# Reshaping a nanobody against a fungal DRBM domain

The target was a DRBM domain-containing protein from Jaapia argillacea MUCL 33604, and the binder was a 126-residue nanobody, numbered sequentially rather than by an antibody scheme. All structures and effects on binding here were computed predictions, and none was measured.

Target sequence: MSRAPTNRTLLNNLLQETGDSGKLSWEDEEFPPKHSPEWISKVLINGVEYGVGKGVNKNQARENAAGRAVEAIRKDRAEKAARG

Starting nanobody: QVQLQESGGGLVQAGGSLTLSCAVSGLTFPLIPRGWFRQAPGKEREFVAAIFVTVDSTYYTDSVKGRFTISRDNAKNTVFLQMNSLKPEDTAVYYCAAGTTIRRNGILRAEFYDYWGQGTQVTVSS

A model of the two together, with the target as the first chain:
């Protein structure tokens, strides 16, 4: 039985492939109003921003940020592979 | 290339009002925090006001609270600083800035802004 992986799972898998799992960090910030908050989350790898996302809760913001980071990593790796 | 362009400065009498605008062009990635800083002659650049343009969270230095209002028009990639009840002490070059931090306390410090306008002079006469 398999489920579609979350963006955070995809991100972790990509980092494991290069031994970079320990370099992952997050920034999360909640913005008022408290009864209808918005969240912004940022993914950093070795202190460098790889994605930023917004959501109605921290998990959604992190998922959106992770999706941006997966796209950025895959693009960087495809460009390096094309150089050969 | 990301560019910030201020407008709306000028000469005004004490008690008067001005609206500053800061338009951003060349935007190809998220620049969520926007700030206004000011620098009087012989002084260091100081924080005035900031906004997170995606969530409308705003921040002000104490000396301008109740008098200045920061706002945004995301369709035009523009932020505004409405300045009311101006005092001679508000005389300065006003700079708009944009950066990438998402932390609320980070937007109070100039070092977290990577993109700056050239400044617009505001002069308040008594």
């Amino acid at each position: 039985m398999s489920r579609a992986p979350t963006n955070r799972t995809l991100l972790n898998n990509l980092l494991q492939e290069t031994g970079d799992s320990g370099k992952l960090s997050w920034e999360d910030e909640e913005f008022p109003p408290k009864h209808s908050p918005e969240w912004i989350s940022k993914v950093l790898i070795n202190g460098v921003e790889y994605g930023v996302g917004k959501g109605v809760n921290k998990n959604q913001a992190r998922e959106n940020a992770a999706g941006r980071a997966v796209e950025a990593i895959r693009k960087d790796r495809a460009e390096k592979a094309a150089r050969g | 290339q990301v560019q910030l362009q201020e407008s709306g400065g000028g000469l005004v009498q004490a008690g008067g009002s001005l609206t500053l605008s800061c338009a951003v062009s060349g935007l190809t990635f998220p620049l969520i925090p926007r700030g206004w800083f000011r620098q009087a002659p012989g002084k260091e650049r100081e924080f005035v006001a900031a906004i997170f343009v995606t969530v409308d969270s705003t921040y002000y230095t104490d000396s301008v609270k109740g008098r200045f209002t920061i706002s945004r028009d995301n369709a035009k990639n523009t932020v505004f600083l409405q300045m009311n009840s101006l005092k001679p002490e508000d005389t300065a070059v006003y700079y708009c800035a944009a950066g990438t931090t998402i932390r609320r306390n980070g937007i109070l410090r100039a070092e977290f802004y990577d993109y700056w306008g050239q400044g617009t002079q505001v002069t308040v006469s008594s």

The nanobody sat against the target's β-strands. In CDR1, its Ile32 packed on target Ile40 and Val52. In CDR2, its Phe52, Val55 and Ser57 gathered around target Phe31. In CDR3, its Thr100 and Ile102 met target Lys42, while its Arg104 formed a salt bridge with target Glu29.

Each mutant was made from, and compared with, the best design so far, called the baseline.

## 1. Positions 30 and 103

Applied to the baseline, phenylalanine in place of Pro30 and histidine in place of Arg103 were predicted to disfavor binding. Binder Pro30 had grazed target Val52, and Arg103 had lightly touched target Glu27 and Glu29. The mutant had no reliable pose, so it was dropped without either substitution being singled out.

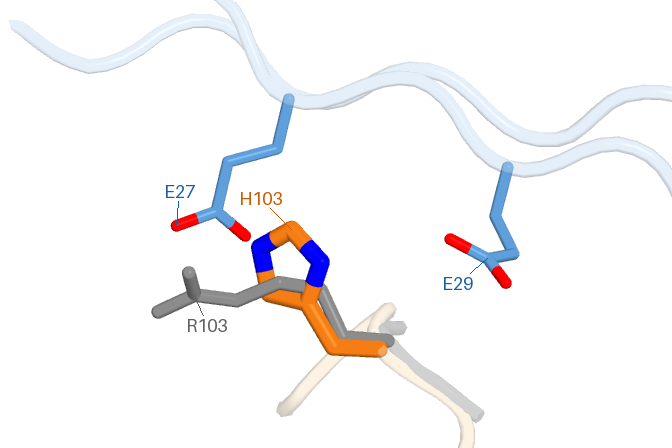
Histidine (orange) in place of Arg103 (gray), overlaid on the earlier pose beside target Glu27 and Glu29 (blue). Each close-up shows one of several predicted models, with close polar atoms joined by dashes; the text follows the consensus of the predictions, so the two can differ.

## 2. Position 55

With histidine in place of Val55, the complex was expected to form less readily. The valine had packed against target Phe31, Glu38 and Ile40. The mutant could not be placed with confidence, but a larger, polar ring may have suited this partly hydrophobic patch poorly.

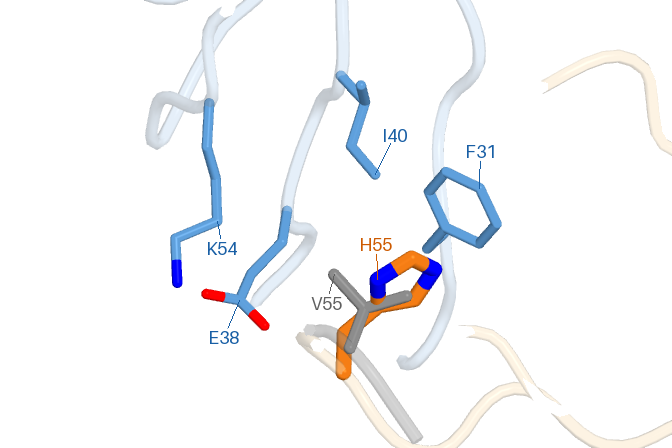
Histidine in place of Val55, overlaid on the earlier pose with target Phe31, Glu38, Ile40 and Lys54.

## 3. Positions 102 and 103

Given phenylalanine in place of Ile102 and lysine in place of Arg103, the binder was modelled to hold the target more loosely. Ile102 had rested on target Glu27, Ile40, Ser41 and Lys42, and no dependable pose emerged for the mutant. Lysine retained the positive charge, so aromatic bulk or the loss of arginine's guanidinium group could have been responsible.

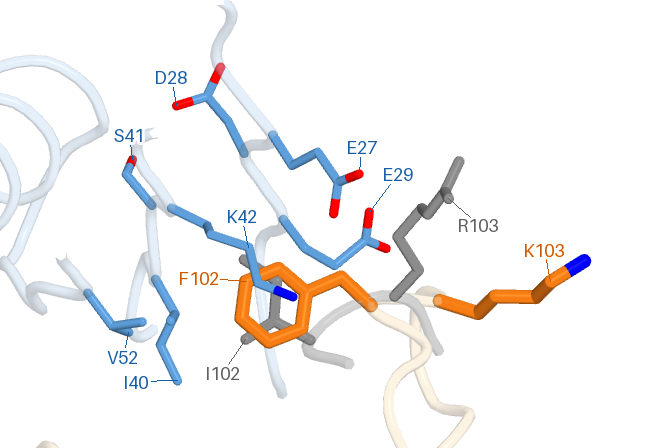
Phenylalanine and lysine in place of Ile102 and Arg103, near target Glu27, Glu29, Ile40 and Lys42.

## 4. Position 103

Alanine in place of Arg103, on its own, was predicted to work against binding. The arginine had only brushed target Glu27 and Glu29, yet the pose became uncertain without it. Its long, positive side chain may have complemented this acidic strand more than the light contact suggested.

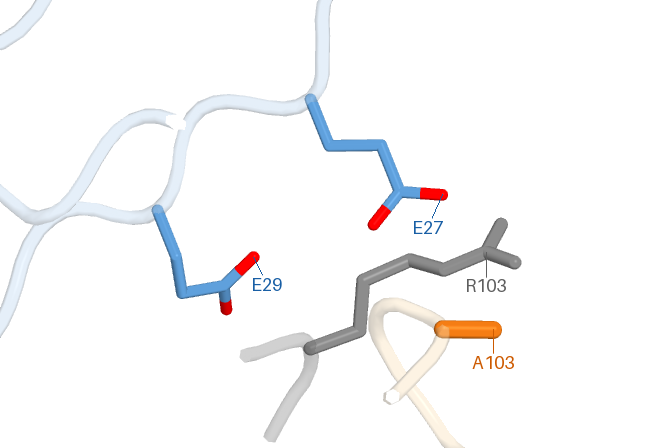
Alanine in place of Arg103, overlaid on the earlier pose with target Glu27 and Glu29.

## 5. Position 100

When the binder took isoleucine in place of Thr100, the computed complex formed less readily. Thr100 had hydrogen-bonded to target Lys42 through its backbone, which isoleucine could in principle also do. That contact therefore did not explain the result, and the mutant offered no trustworthy pose to inspect.

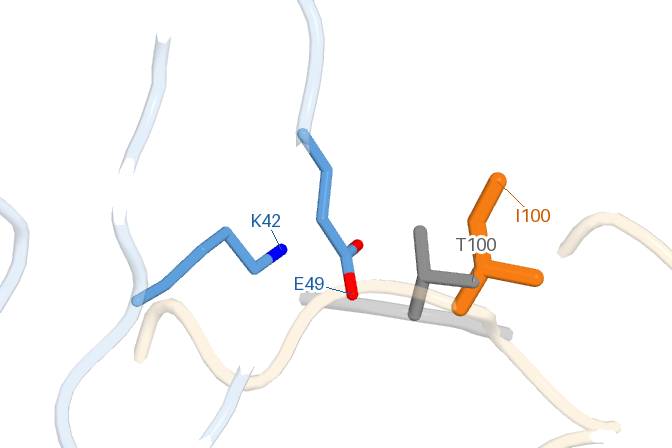
Isoleucine in place of Thr100, overlaid on the earlier pose with target Lys42 and Glu49.

## 6. Positions 55 and 100

Isoleucine in place of Val55, with asparagine in place of Thr100, loosened predicted binding. The first enlarged the side chain against target Phe31, Glu38 and Ile40, and the second kept a polar group near target Lys42. Although both were chemically modest, the mutant's placement was unresolved, and their effects could not be separated.

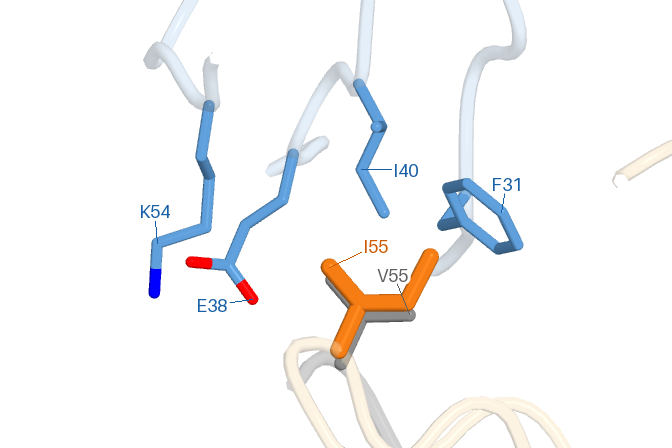
Isoleucine in place of Val55, overlaid on the earlier pose with target Phe31, Glu38, Ile40 and Lys54.

## 7. Positions 55 and 57

Together, histidine in place of Val55 and asparagine in place of Ser57 disfavored binding in the prediction. Both original residues had leaned on target Phe31, and the mutant had no convincing pose. The histidine had already been unfavorable alone, so this showed only that asparagine did not rescue it.

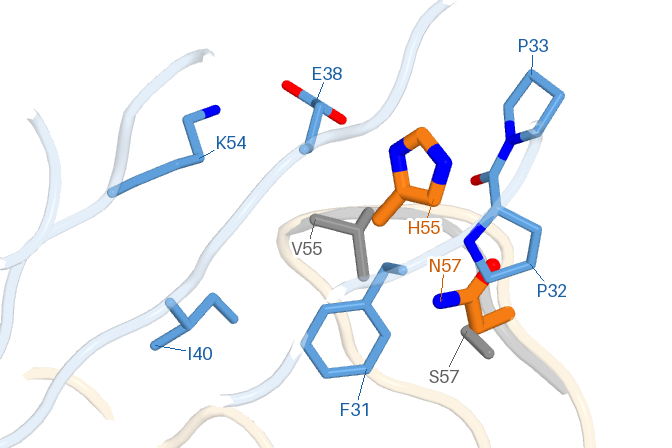
Histidine and asparagine in place of Val55 and Ser57, overlaid on the earlier pose with target Phe31, Pro32, Glu38 and Ile40.

## 8. Positions 30 and 102

With valine in place of both Pro30 and Ile102, the complex was predicted to assemble less readily, and its arrangement was uncertain. Shortening the isoleucine may have thinned its packing on target Glu27, Ile40, Ser41 and Lys42. Replacing the proline beside target Val52 could equally have altered CDR1.

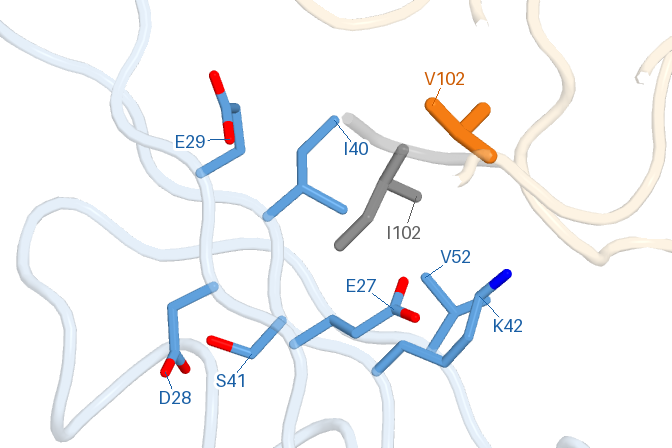
Valine in place of Ile102, overlaid on the earlier pose with target Glu27, Ile40, Ser41 and Lys42.

## 9. Position 52

Once it carried isoleucine in place of Phe52, the binder was expected to bind more loosely. The phenylalanine had packed on target Phe31, and the mutant found no clear pose. A branched aliphatic group was perhaps a poor stand-in for a broad aromatic ring, so the starting design remained the baseline.

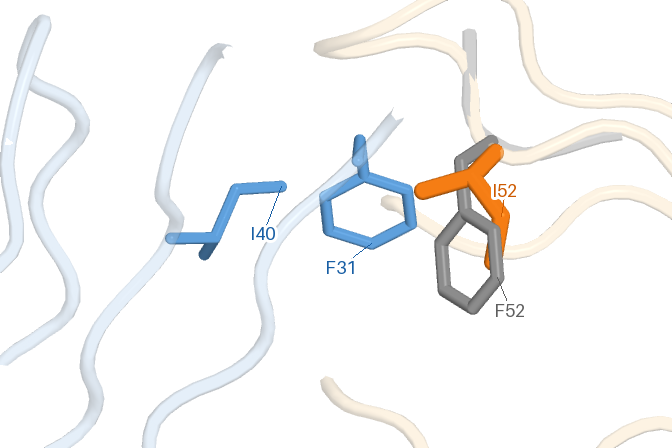
Isoleucine in place of Phe52, overlaid on the earlier pose with target Phe31 and Ile40.

## 10. Position 54

Applied to the baseline, leucine in place of Thr54 strongly favored predicted binding. The threonine had scarcely reached target Ile40 and Lys54. Leucine packed on Ile40, and its backbone hydrogen-bonded to Lys54. The longer, nonpolar side chain probably covered hydrophobic surface that threonine had left open, and this mutant became the baseline.

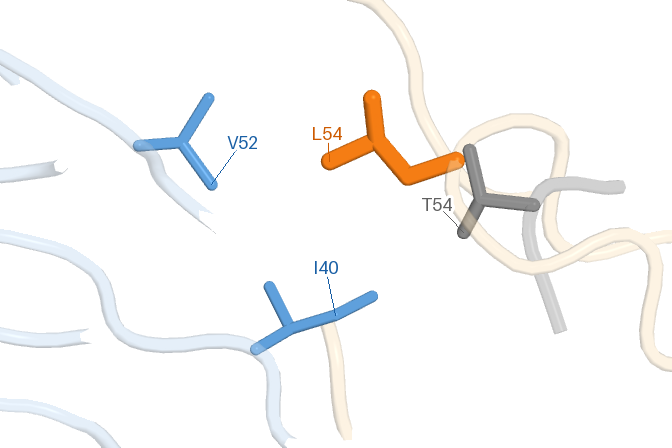
Leucine in place of Thr54, with target Ile40 and Val52.

## 11. Position 30

With glycine in place of Pro30, the complex was expected to form about as readily as before. In the new baseline the proline packed on target Val52, whereas glycine only skimmed target Glu49 and Val52. The proline's packing seemed to contribute little, but the baseline was left unchanged.

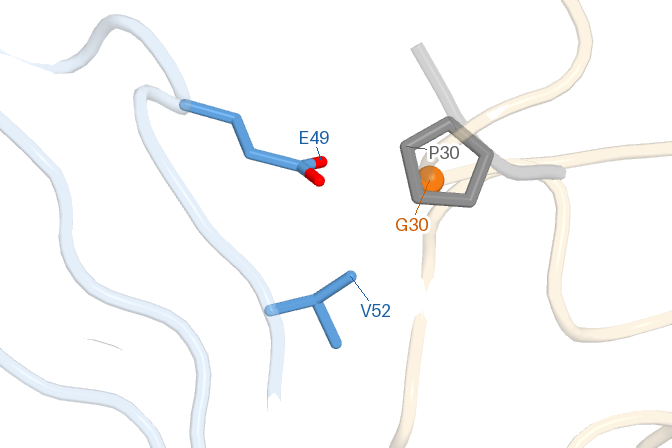
Glycine in place of Pro30, with target Glu49 and Val52.

## 12. Positions 29 and 106

With glutamate in place of Phe29 and leucine in place of Gly106, the binder was modelled to bind more tightly. Neither original residue had a steady target contact, nor did the new leucine. The glutamate lay near target Glu49, a normally unfavorable meeting of like charges. The contacts did not explain the gain, and both substitutions were carried forward.

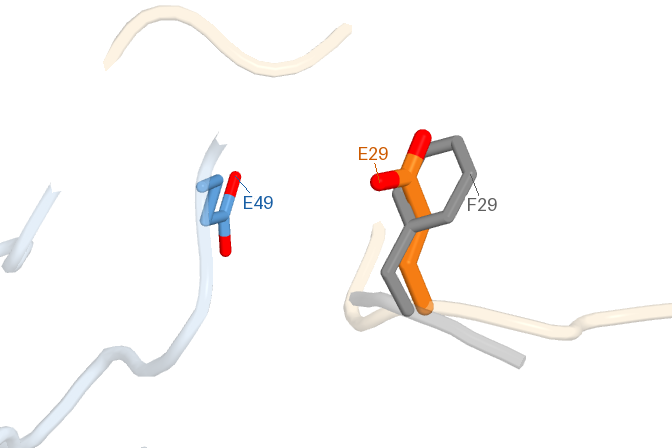
Glutamate in place of Phe29, with target Glu49.

## 13. Position 29

Glycine in place of the binder's new Glu29 was roughly neutral for predicted binding. It removed the like-charge pairing with target Glu49 and made no lasting contact. This suggested that the previous gain owed more to losing Phe29 or acquiring Leu106 than to the glutamate itself. Glu29 stayed in the baseline.

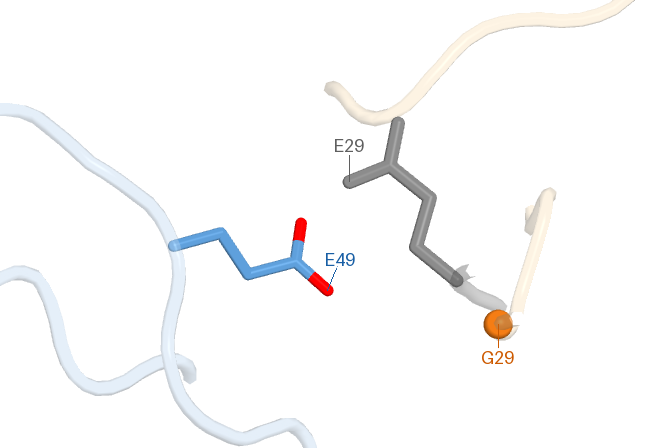
Glycine in place of binder Glu29, with target Glu49.

## 14. Positions 52 and 54

When the binder received tyrosine in place of Phe52 and isoleucine in place of Leu54, the modelled complex formed less readily. Tyrosine still packed on target Phe31. Isoleucine, like leucine, packed on target Ile40 and Lys54 and kept the backbone hydrogen bond. Farther away, binder Arg104 lost its backbone hydrogen bond to target Glu29, hinting at a small shift in fit. Neither substitution was kept.

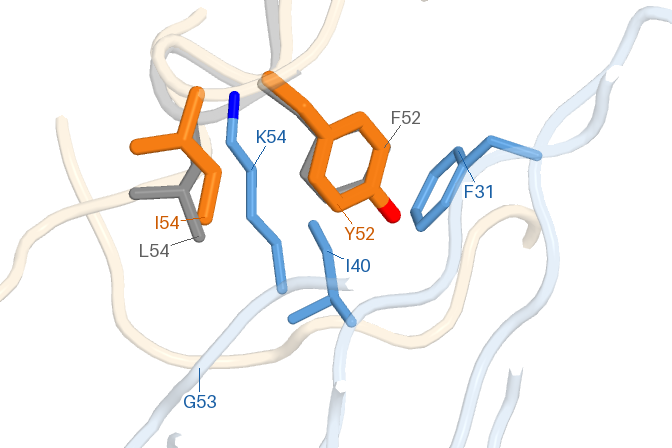
Tyrosine and isoleucine in place of Phe52 and Leu54, with target Phe31, Ile40 and Lys54.

## 15. Position 104

With asparagine in place of Arg104, the binder was predicted to bind far more loosely. The arginine had packed on target Glu29, Phe31 and Pro32, formed a salt bridge and a backbone hydrogen bond with Glu29, and hydrogen-bonded to the backbone of target Glu30. Short, neutral asparagine presumably could not sustain this network, and no credible pose remained.

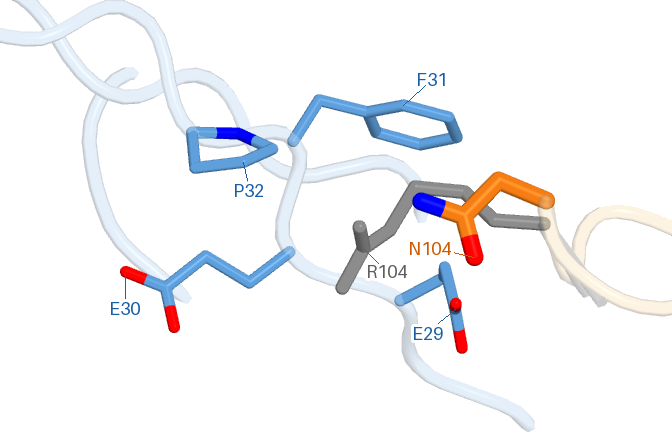
Asparagine in place of Arg104, overlaid on the earlier pose with target Glu29, Glu30, Phe31 and Pro32.

## 16. Positions 32 and 52

Methionine in place of Ile32, combined with arginine in place of Phe52, sharply disfavored computed binding. Ile32 had packed on target Ile40 and Val52, and Phe52 on target Phe31. The mutant could not be positioned reliably. Putting a charge into the aromatic contact was a plausible cause, although the flexible methionine could also have contributed.

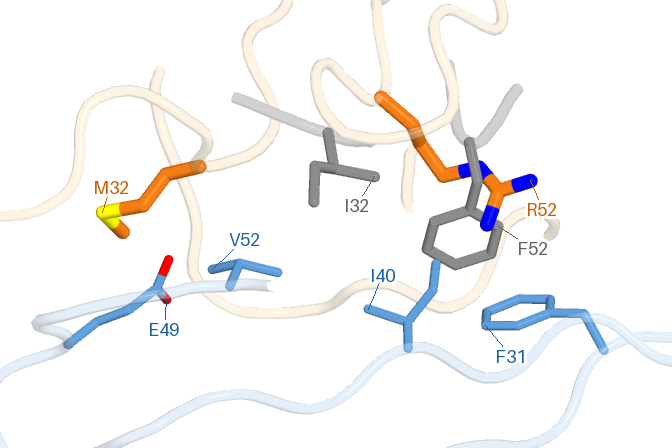
Methionine and arginine in place of Ile32 and Phe52, with target Phe31, Ile40, Glu49 and Val52.

## 17. Position 30

With leucine in place of Pro30, the complex was predicted to form more readily. Proline had packed only on target Val52, while leucine also covered target Glu49 and Gly51, probably helped by its greater reach.

Nearby, binder Glu29 exchanged its proximity to target Glu49 for a salt bridge with Arg68 on a target helix. Binder Thr100 gained a hydrogen bond to Glu49, though binder Ile32 stopped packing on target Ile40. This mutant became the baseline.

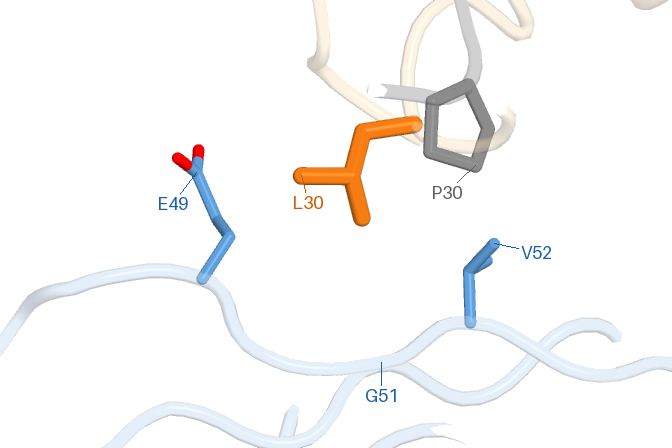
Leucine in place of Pro30, with target Glu49, Gly51 and Val52.

## 18. Positions 32 and 33

Once valine in place of Ile32 and leucine in place of Pro33 were introduced, the binder was expected to bind more tightly. Valine preserved the packing on target Val52, and position 33 made no steady contact before or after. Binder Leu54 shifted its packing from target Lys54 to Val52. The loops may have settled differently, though neither substitution could be credited alone. Both were retained.

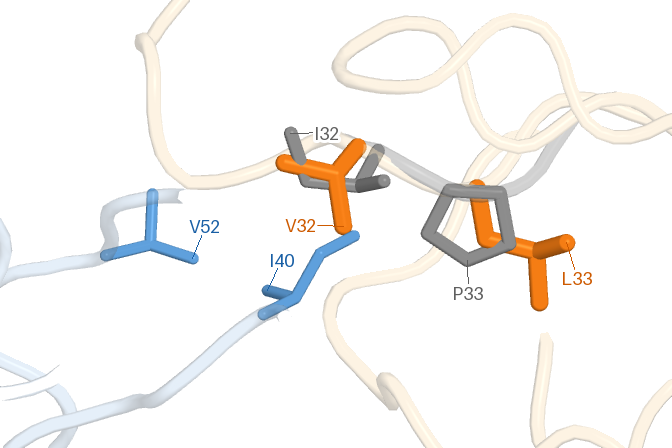
Valine and leucine in place of Ile32 and Pro33, with target Ile40 and Val52.

## The resulting design

The best design overall was mutant 18, carrying Glu29, Leu30, Val32, Leu33, Leu54 and Leu106. It had a confidently modelled interface and was predicted to bind far better than the start.

Final nanobody: QVQLQESGGGLVQAGGSLTLSCAVSGLTELLVLRGWFRQAPGKEREFVAAIFVLVDSTYYTDSVKGRFTISRDNAKNTVFLQMNSLKPEDTAVYYCAAGTTIRRNLILRAEFYDYWGQGTQVTVSS

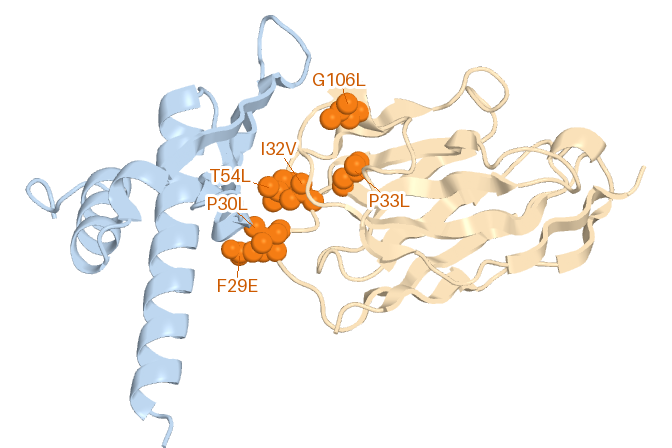
The final complex, with the target pale blue, the binder pale orange and side chains that differ from the start as orange spheres.

## What this target wanted from a binder

The predictions favored hydrophobic coverage of the target's strands. Leucine at binder position 54, over target Ile40 and Val52, gave the standout single gain. Leucine at 30 extended that coverage to target Gly51, with Val32 alongside. Around target Phe31, the favored arrangement was phenylalanine at 52, compact valine at 55 and small serine at 57.

Along the target's acidic strand, the predictions favored arginines at binder positions 103 and 104, both of which finally formed salt bridges with target Glu29. Next to them, binder Ile102 spanned two strands and Thr100 hydrogen-bonded to target Lys42 and Glu49. Binder Glu29 supplied an outer salt bridge to target Arg68, though its value was not isolated.

The clearest things to avoid, by these predictions, were shortening and neutralizing either of those arginines, or placing isoleucine at 52, histidine at 55 or isoleucine at 100. Substitutions tested only in pairs remained less certain, including Leu33 and Leu106, which were kept without making any steady target contact.